Interviewer: The target is the tail terminator from Rhizobium: MATFSDAVNAIEARLRDNWSATPIAFENDNEPETAGPDGKRKPWVLCEVVTTRSAIKSVGRPGNHITVTNGIVALTLFVPRGGGKTGREQARILADDLADIFRTVRFHQVEPGVYVQTWTPEIGPGNHAKSENPSGSWWAMSIMTPFEFYHRA

The starting design is a 64-residue minibinder: MRRRDDEERALGILEALLKYLDRHPHASPEYVESIFRRFGRFFRRMGARGAERRLEREKRRRLR

Backbone model:
Amino acid sequence: MATFSDAVNAIEARLRDNWSATPIAFENDNEPETAGPDGKRKPWVLCEVVTTRSAIKSVGRPGNHITVTNGIVALTLFVPRGGGKTGREQARILADDLADIFRTVRFHQVEPGVYVQTWTPEIGPGNHAKSENPSGSWWAMSIMTPFEFYHRA
Amino acid sequence: MRRRDDEERALGILEALLKYLDRHPHASPEYVESIFRRFGRFFRRMGARGAERRLEREKRRRLR
């Protein structure tokens, strides 16, 4: 029997399994160490999974209804500020690649009627961002993908 | 019932979006506005007029 935490874990695992271009921070993680020996910072991704408690009843007995939970996979790509046109172009490529991981896919099919279904990712323009990491300011892009978690409850 | 399902789906997505924004109270106005604009287009494309109108109300409340 799949639980809600299993859906969040599946989303995080999908990102981890399909994304190796940058470090990933999940909720309640410290900002990754990105500086190399040359002191230059590197891009990184924050992954946040936000859900609601919503359900769509199907015809059936109690405990065997098709239930749908809605949510958003909110990815934030952080790149060093000041990269100019080259930096912006590279960030957009990374954002497109991130979006493709969750573009209209179905996964976590652990039993009949249980799965995660994602929709179209929405990629935002870059924005200046600060972090509590003393290494400074970032340029950030959001990639936000609505999803539905289908399960029996 | 396709329209009802689309509206219900959109309202669920909107609720998740608002919850996300509540987690980021210090996000810049430009960042927040871009999110509202993108999801406004998304809901319009779905035909989810109720969700779109509610999104616009929340945008005004949060950005003014």
């Amino acid at each position: 029997m799949a639980t809600f935490s299993d859906a969040v874990n599946a989303i995080e695992a999908r990102l981890r399994d399909n994304w190796s271009a940058t470090p990933i921070a999940f909720e309640n993680d410290n900002e990754p160490e990105t500086a190399g020996p040359d002191g230059k910072r590197k891009p990184w991704v924050l992954c946040e999974v936000v859900t609601t408690r919503s359900a769509i009843k199907s015809v059936g007995r109690p405990g065997n209804h098709i239930t749908v939970t809605n949510g958003i996979v909110a990815l934030t790509l952080f790149v060093p500020r000041g990269g100019g046109k080259t930096g912006r172009e590279q960030a957009r490529i990374l954002a497109d690649d991130l979006a493709d991981i969750f573009r209209t896919v179905r996964f976590h099919q652990v039993e009949p009627g249980v799965y995660v279904q994602t929709w179209t990712p929405e990629i935002g323009p870059g924005n200046h961002a600060k972090s509590e990491n003393p290494s400074g300011s970032w340029w950030a892009m959001s990639i936000m993908t609505p999803f539905e978690f289908y399960h029996r409850a | 019932m396709r329209r009802r399902d689309d509206e219900e789906r959109a309202l669920g997505i909107l609720e998740a979006l608002l919850k996300y924004l509540d987690r980021h109270p210090h996000a810049s106005p430009e960042y927040v506005e871009s999110i509202f604009r993108r999801f406004g287009r998304f809901f319009r494309r779905m035909g989810a007029r109720g969700a779109e109108r509610r999104l616009e109300r929340e945008k005004r409340r949060r950005l003014r």

Where does it sit?

Designer: Two helices lie across the target's strands and adjoining loops. The site has a hydrophobic patch of V50, I72, A74, M144 and P146, several glutamates, and a loop running from W119 to G126. All structures and outcomes here are computed, not measured. Each mutant is compared with the parent, the best design so far.

Interviewer: Should we expect improvement from R to Q at position 9, R to L at 38 and F to A at 42?

Designer: No, expect a decline. Q9 still touches the target's W119 and E148 but loses the salt bridge. L38 stays against the loop without arginine's hydrogen bonds, and A42 is too short to reach target P146. Their individual costs can't be separated.

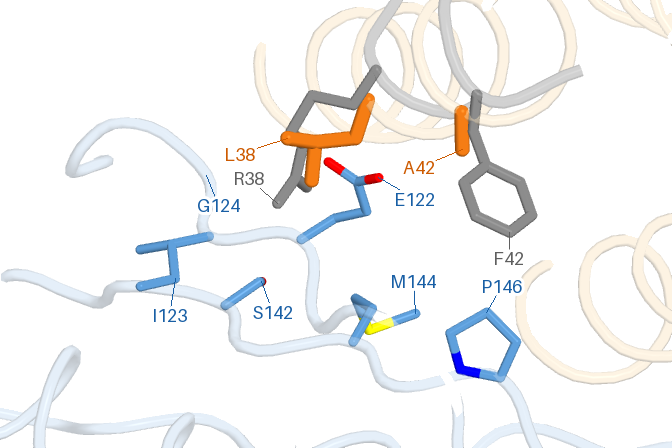
R to L at position 38 and F to A at 42 near target E122, I123 and P146, with old side chains gray, new ones orange and target residues blue. In every panel, a dashed line is a polar contact in that particular model; the text goes by what most predictions agree on, which may be fewer bonds.

Interviewer: In which direction does A to L at position 16 push binding?

Designer: Sharply downward, in the prediction. A16, in the first helix, lies against target G71 and I72. With leucine, the binder has no reliable placement, suggesting too little room for a larger side chain.

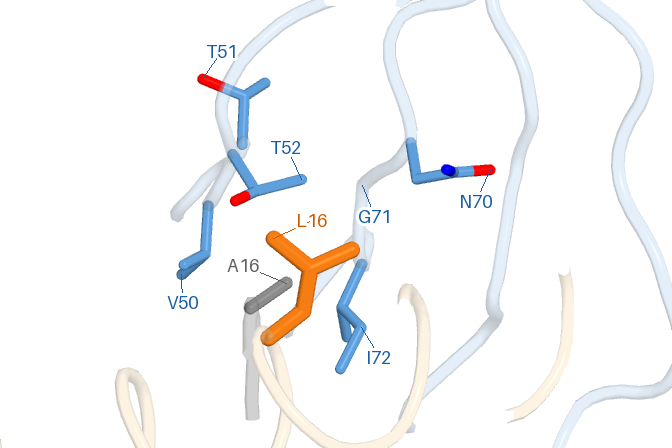
A to L at position 16, with target V50, G71 and I72.

Interviewer: After K to I at position 19, how does the mutant compare with the parent?

Designer: It is predicted to bind comparably, so the parent stays. Isoleucine keeps lysine's contact with target V50 but drops its hydrogen bond to the T51 backbone, which apparently matters little.

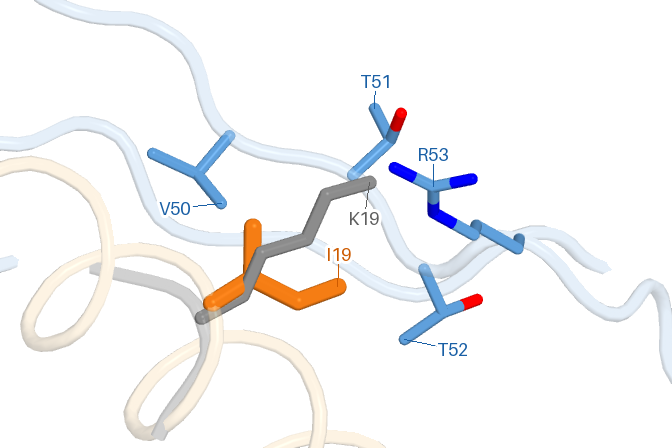
K to I at position 19, beside target V50 and T51.

Interviewer: Is the binder less sticky with R to K at position 9, R to N at 23 and S to N at 28?

Designer: Yes, it is modelled as less sticky. K9 preserves the salt bridge to target E148, and loop position 28 remains peripheral. N23 loses both the salt bridge to target E27 and contact with V50. That is a plausible cost, though not isolated, and new contacts from the binder's F42 and M46 to target W119 don't rescue the mutant.

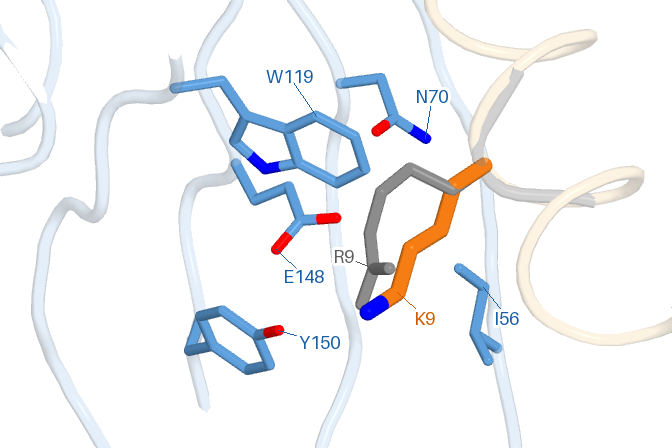
R to K at position 9, with target W119 and E148.

Interviewer: Can F to I at position 39 be regarded as beneficial?

Designer: No, it is predicted to be highly detrimental. F39 reaches from the second helix to target I72 and M144. Isoleucine makes no lasting contact, and the binder's L17 also leaves I72. Hydrophobicity without the ring's reach seems insufficient.

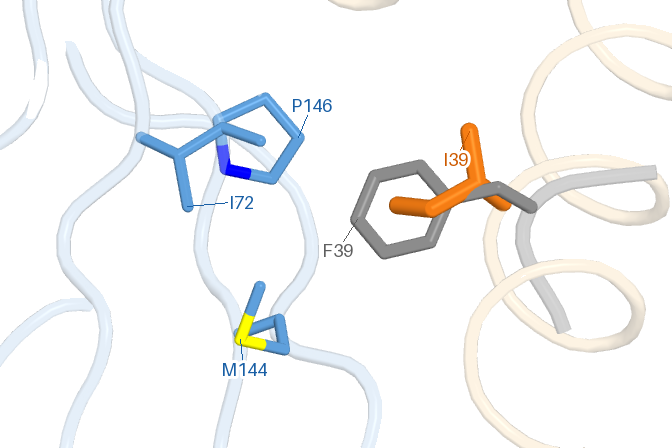
F to I at position 39, with target I72, M144 and P146.

Interviewer: Would E to H at position 15, R to I at 38 and F to Y at 39 improve things?

Designer: No, expect a steep decline. In the parent, these positions touch target T52, the loop around I123, and I72 and M144, respectively. The mutant can't be placed with confidence. Burying tyrosine's hydroxyl in a hydrophobic patch could be costly, but the other mutations may contribute.

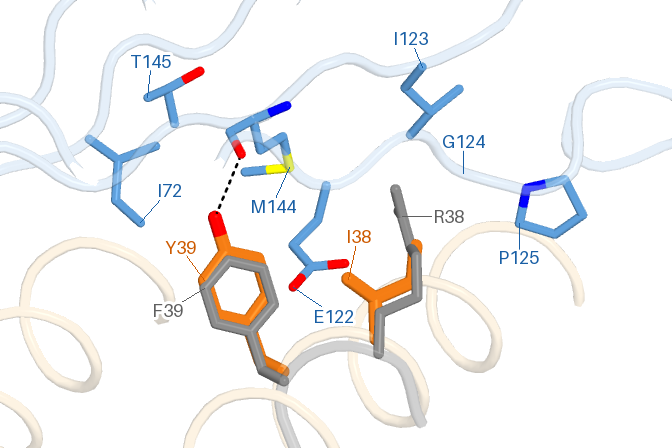
R to I at position 38 and F to Y at 39, near target I72, I123 and M144.

Interviewer: Which way does Y to R at position 20 move binding?

Designer: Far downward, as computed. Y20 covers target V50, A74 and M144, and arginine leaves no convincing bound arrangement. A flexible, charged side chain is probably a poor substitute for a ring on this nonpolar surface.

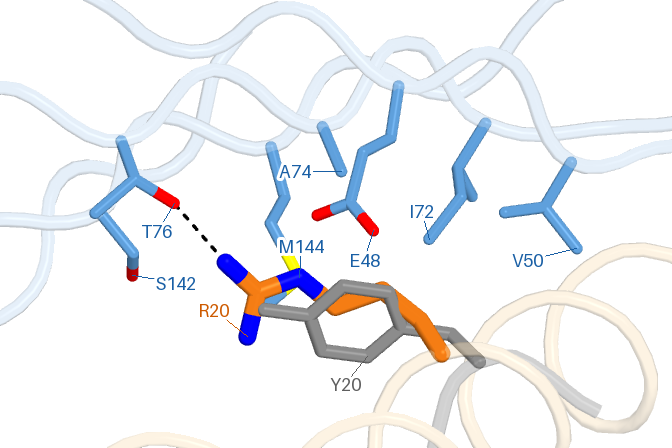
Y to R at position 20, with target V50, A74 and M144.

Interviewer: How does a mutant with E to R at position 8, I to V at 35 and R to M at 38 compare?

Designer: It is predicted to bind better and becomes the parent. R8 reaches target I56, where glutamate has no stable contact, while V35 only grazes target M144. M38 gives up arginine's hydrogen bonds but lies along target E122 to G124 and reaches M144, which suits a flexible, nonpolar chain. Elsewhere, the binder's R41 gains a salt bridge to target E122, F42 meets target W119, and Y31 trades packing for a hydrogen bond with target S142. No single mutation can claim the gain.

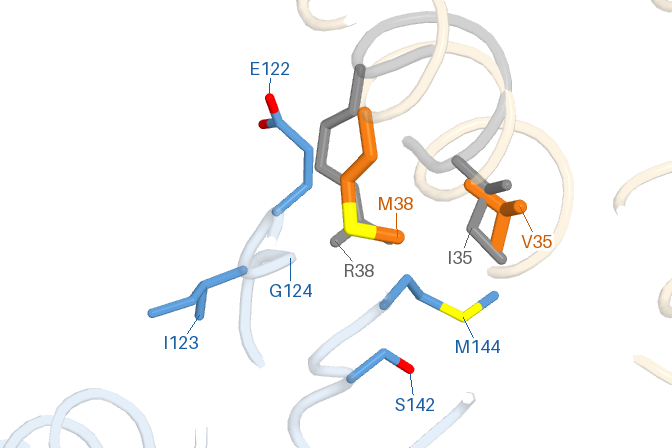
R to M at position 38 and I to V at 35, near target E122, I123, G124 and M144.

Interviewer: Does stickiness drop with I to H at position 13, Y to F at 31 and R to F at 45?

Designer: Yes, predicted stickiness drops greatly. In the parent, I13 touches target P146, Y31 bonds to target S142, and R45 pairs with target E122. The mutant has no dependable docking position. Added polarity at 13 or lost charge at 45 could be responsible, but neither is isolated.

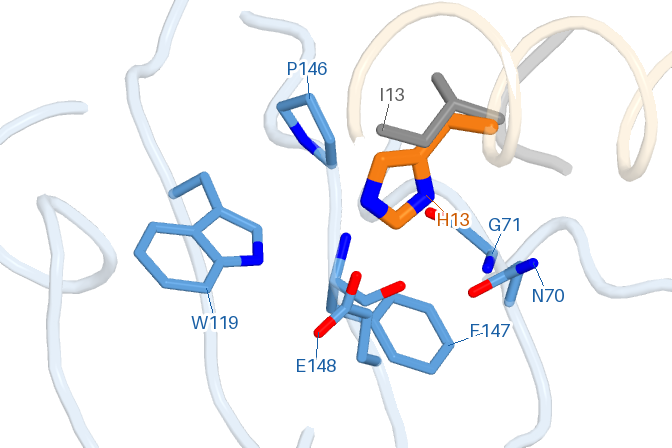
I to H at position 13, with target W119, P146 and E148.

Interviewer: Is A to L at position 16 beneficial in this parent?

Designer: No, it is again computed to be very harmful. Alanine's fit against target G71 and I72 gives way to an uncertain placement, reinforcing the idea that space is tight.

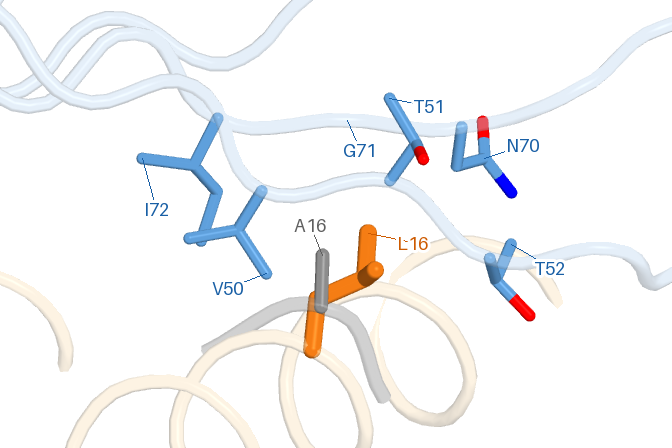
A to L at position 16, beside target G71 and I72.

Interviewer: Should L to F at position 17 improve the binder?

Designer: No, expect a large decline. Leucine rests on target I72, whereas phenylalanine only brushes it, and the binder's F42 loses target T120. These small changes don't explain so large a drop, though the ring might disturb packing between the helices.

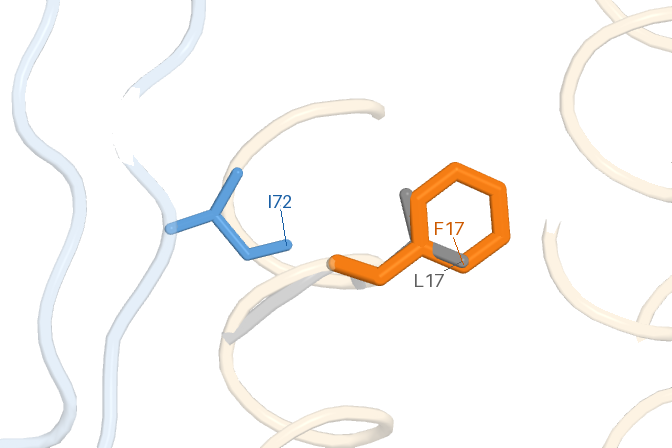
L to F at position 17, near target I72.

Interviewer: Where does R to Y at position 41 take binding?

Designer: Steeply downward, by prediction. The salt bridge to target E122 disappears, tyrosine finds no steady partner, and the binder's F42 slips from target W119 and T120. Positive charge beside that glutamate appears valuable.

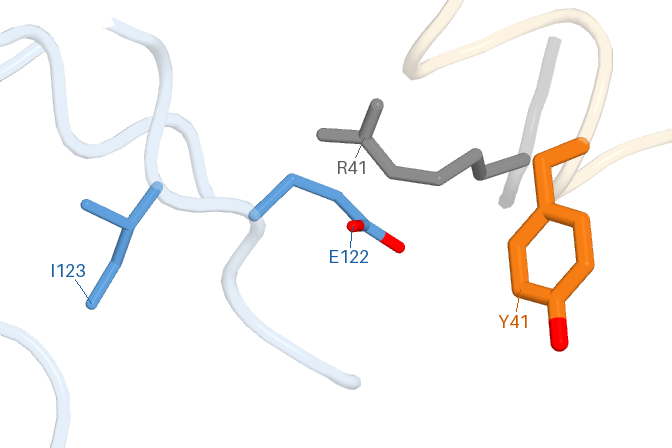
R to Y at position 41, with target E122 and I123.

Interviewer: How does K to W at position 19 measure up against the parent?

Designer: Its modelled binding is far worse. Lysine contacts target V50 and bonds to T51, but tryptophan merely skims both, and the binder's R23 also loses V50. Since isoleucine does without the hydrogen bond, bulk is the likelier problem.

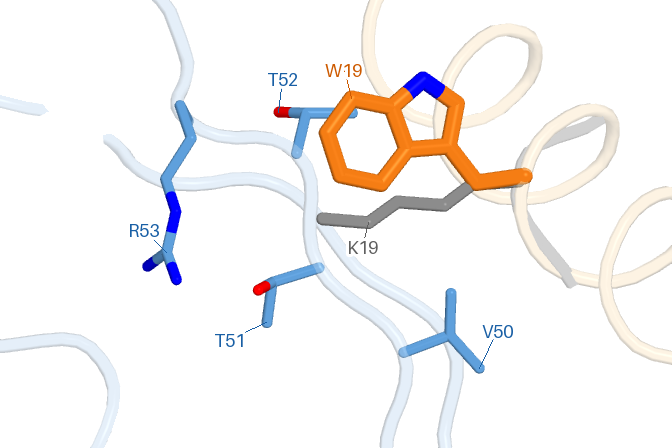
K to W at position 19, beside target V50 and T51.

Interviewer: Do G to A at position 12, A to L at 16 and S to N at 34 loosen the binder's grip?

Designer: Yes, the expected grip is much weaker. In the parent, G12 lies near target T52 and N70, A16 meets target G71 and I72, and S34 touches target P125. The mutant yields no trustworthy complex. Leucine at 16 does that alone, so this says little about the other two.

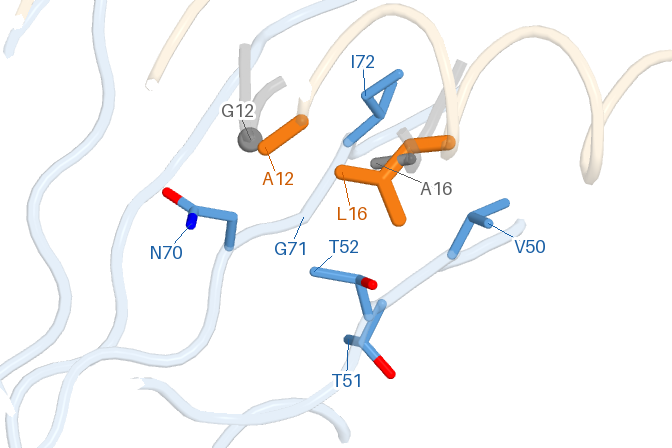
A to L at position 16 and G to A at 12, near target T52, N70, G71 and I72.

Interviewer: Are K to I at position 19, Y to A at 31 and F to M at 42 beneficial together?

Designer: Yes, a benefit is predicted, and all three carry forward. I19 keeps contact with target V50. A31 gives up the hydrogen bond to target S142, while M42 keeps target P146 and exchanges W119 and T120 for E122. The binder's E30 now touches target N127 and M38 reaches target S142, although L17 leaves target I72. Smaller side chains may let the second helix settle differently. Isoleucine at 19 is about neutral alone in the starting design, but its share here is unknown.

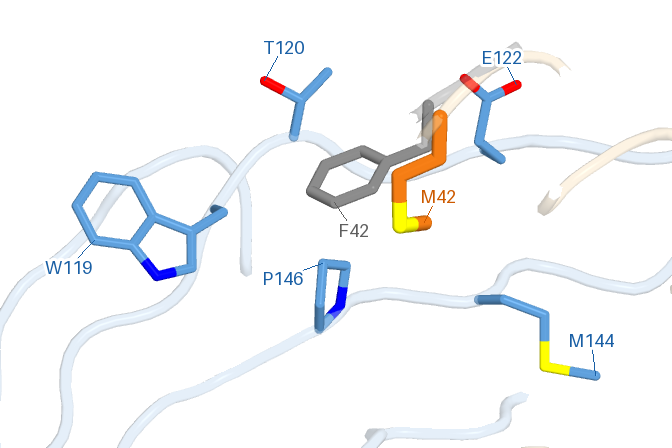
F to M at position 42, with target W119, T120, E122 and P146.

Interviewer: If we introduce S to N at position 34 alone, should the binder improve?

Designer: Yes, improvement is expected, and the mutation is kept. Asparagine retains serine's contact with target P125 and adds a hydrogen bond to the G126 backbone. The longer amide's reach probably explains the gain, even as the binder's V35 loses contact with target M144.

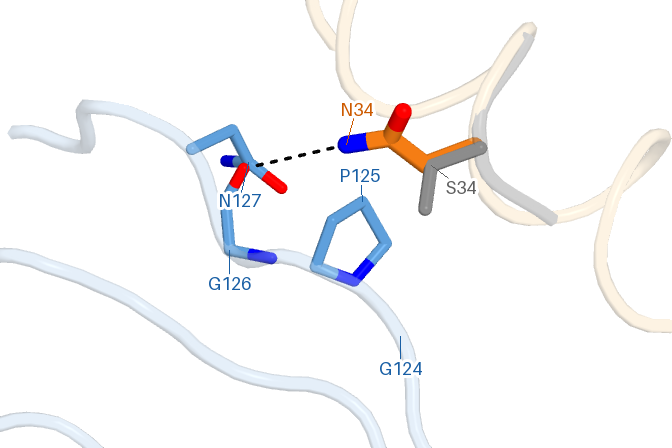
S to N at position 34, beside target P125 and G126.

Interviewer: Which design is best overall?

Designer: That one, with a confidently modelled interface and predicted binding far better than the start's. It carries R8, I19, A31, N34, V35, M38 and M42.

Its sequence is: MRRRDDERRALGILEALLIYLDRHPHASPEAVENVFRMFGRMFRRMGARGAERRLEREKRRRLR

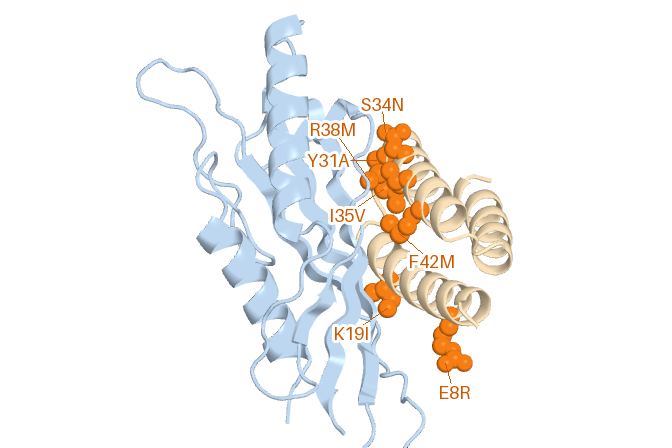
The final complex, with the target pale blue, the binder pale orange and side chains that differ from the start as orange spheres.

Interviewer: What does this target want from a binder?

Designer: The predictions favor a closely fitted hydrophobic center: binder Y20 over target V50, A74 and M144, binder F39 on target I72 and M144, and a small alanine at 16. Around it, the best design puts isoleucines at 13 and 19 and flexible methionines at 38 and 42, though the methionines are supported only in combination with other mutations.

At the edges, they favor arginines facing the target's glutamates, with 9 at E148, 23 at E27, and 41 and 45 at E122. The evidence is clearest for 41. They also favor asparagine at 34, bonding to the target loop's backbone. They argue against leucine at 16, bulky rings at 17 or 19, charge at 20, a shorter side chain at 39, and giving up the arginine at 41.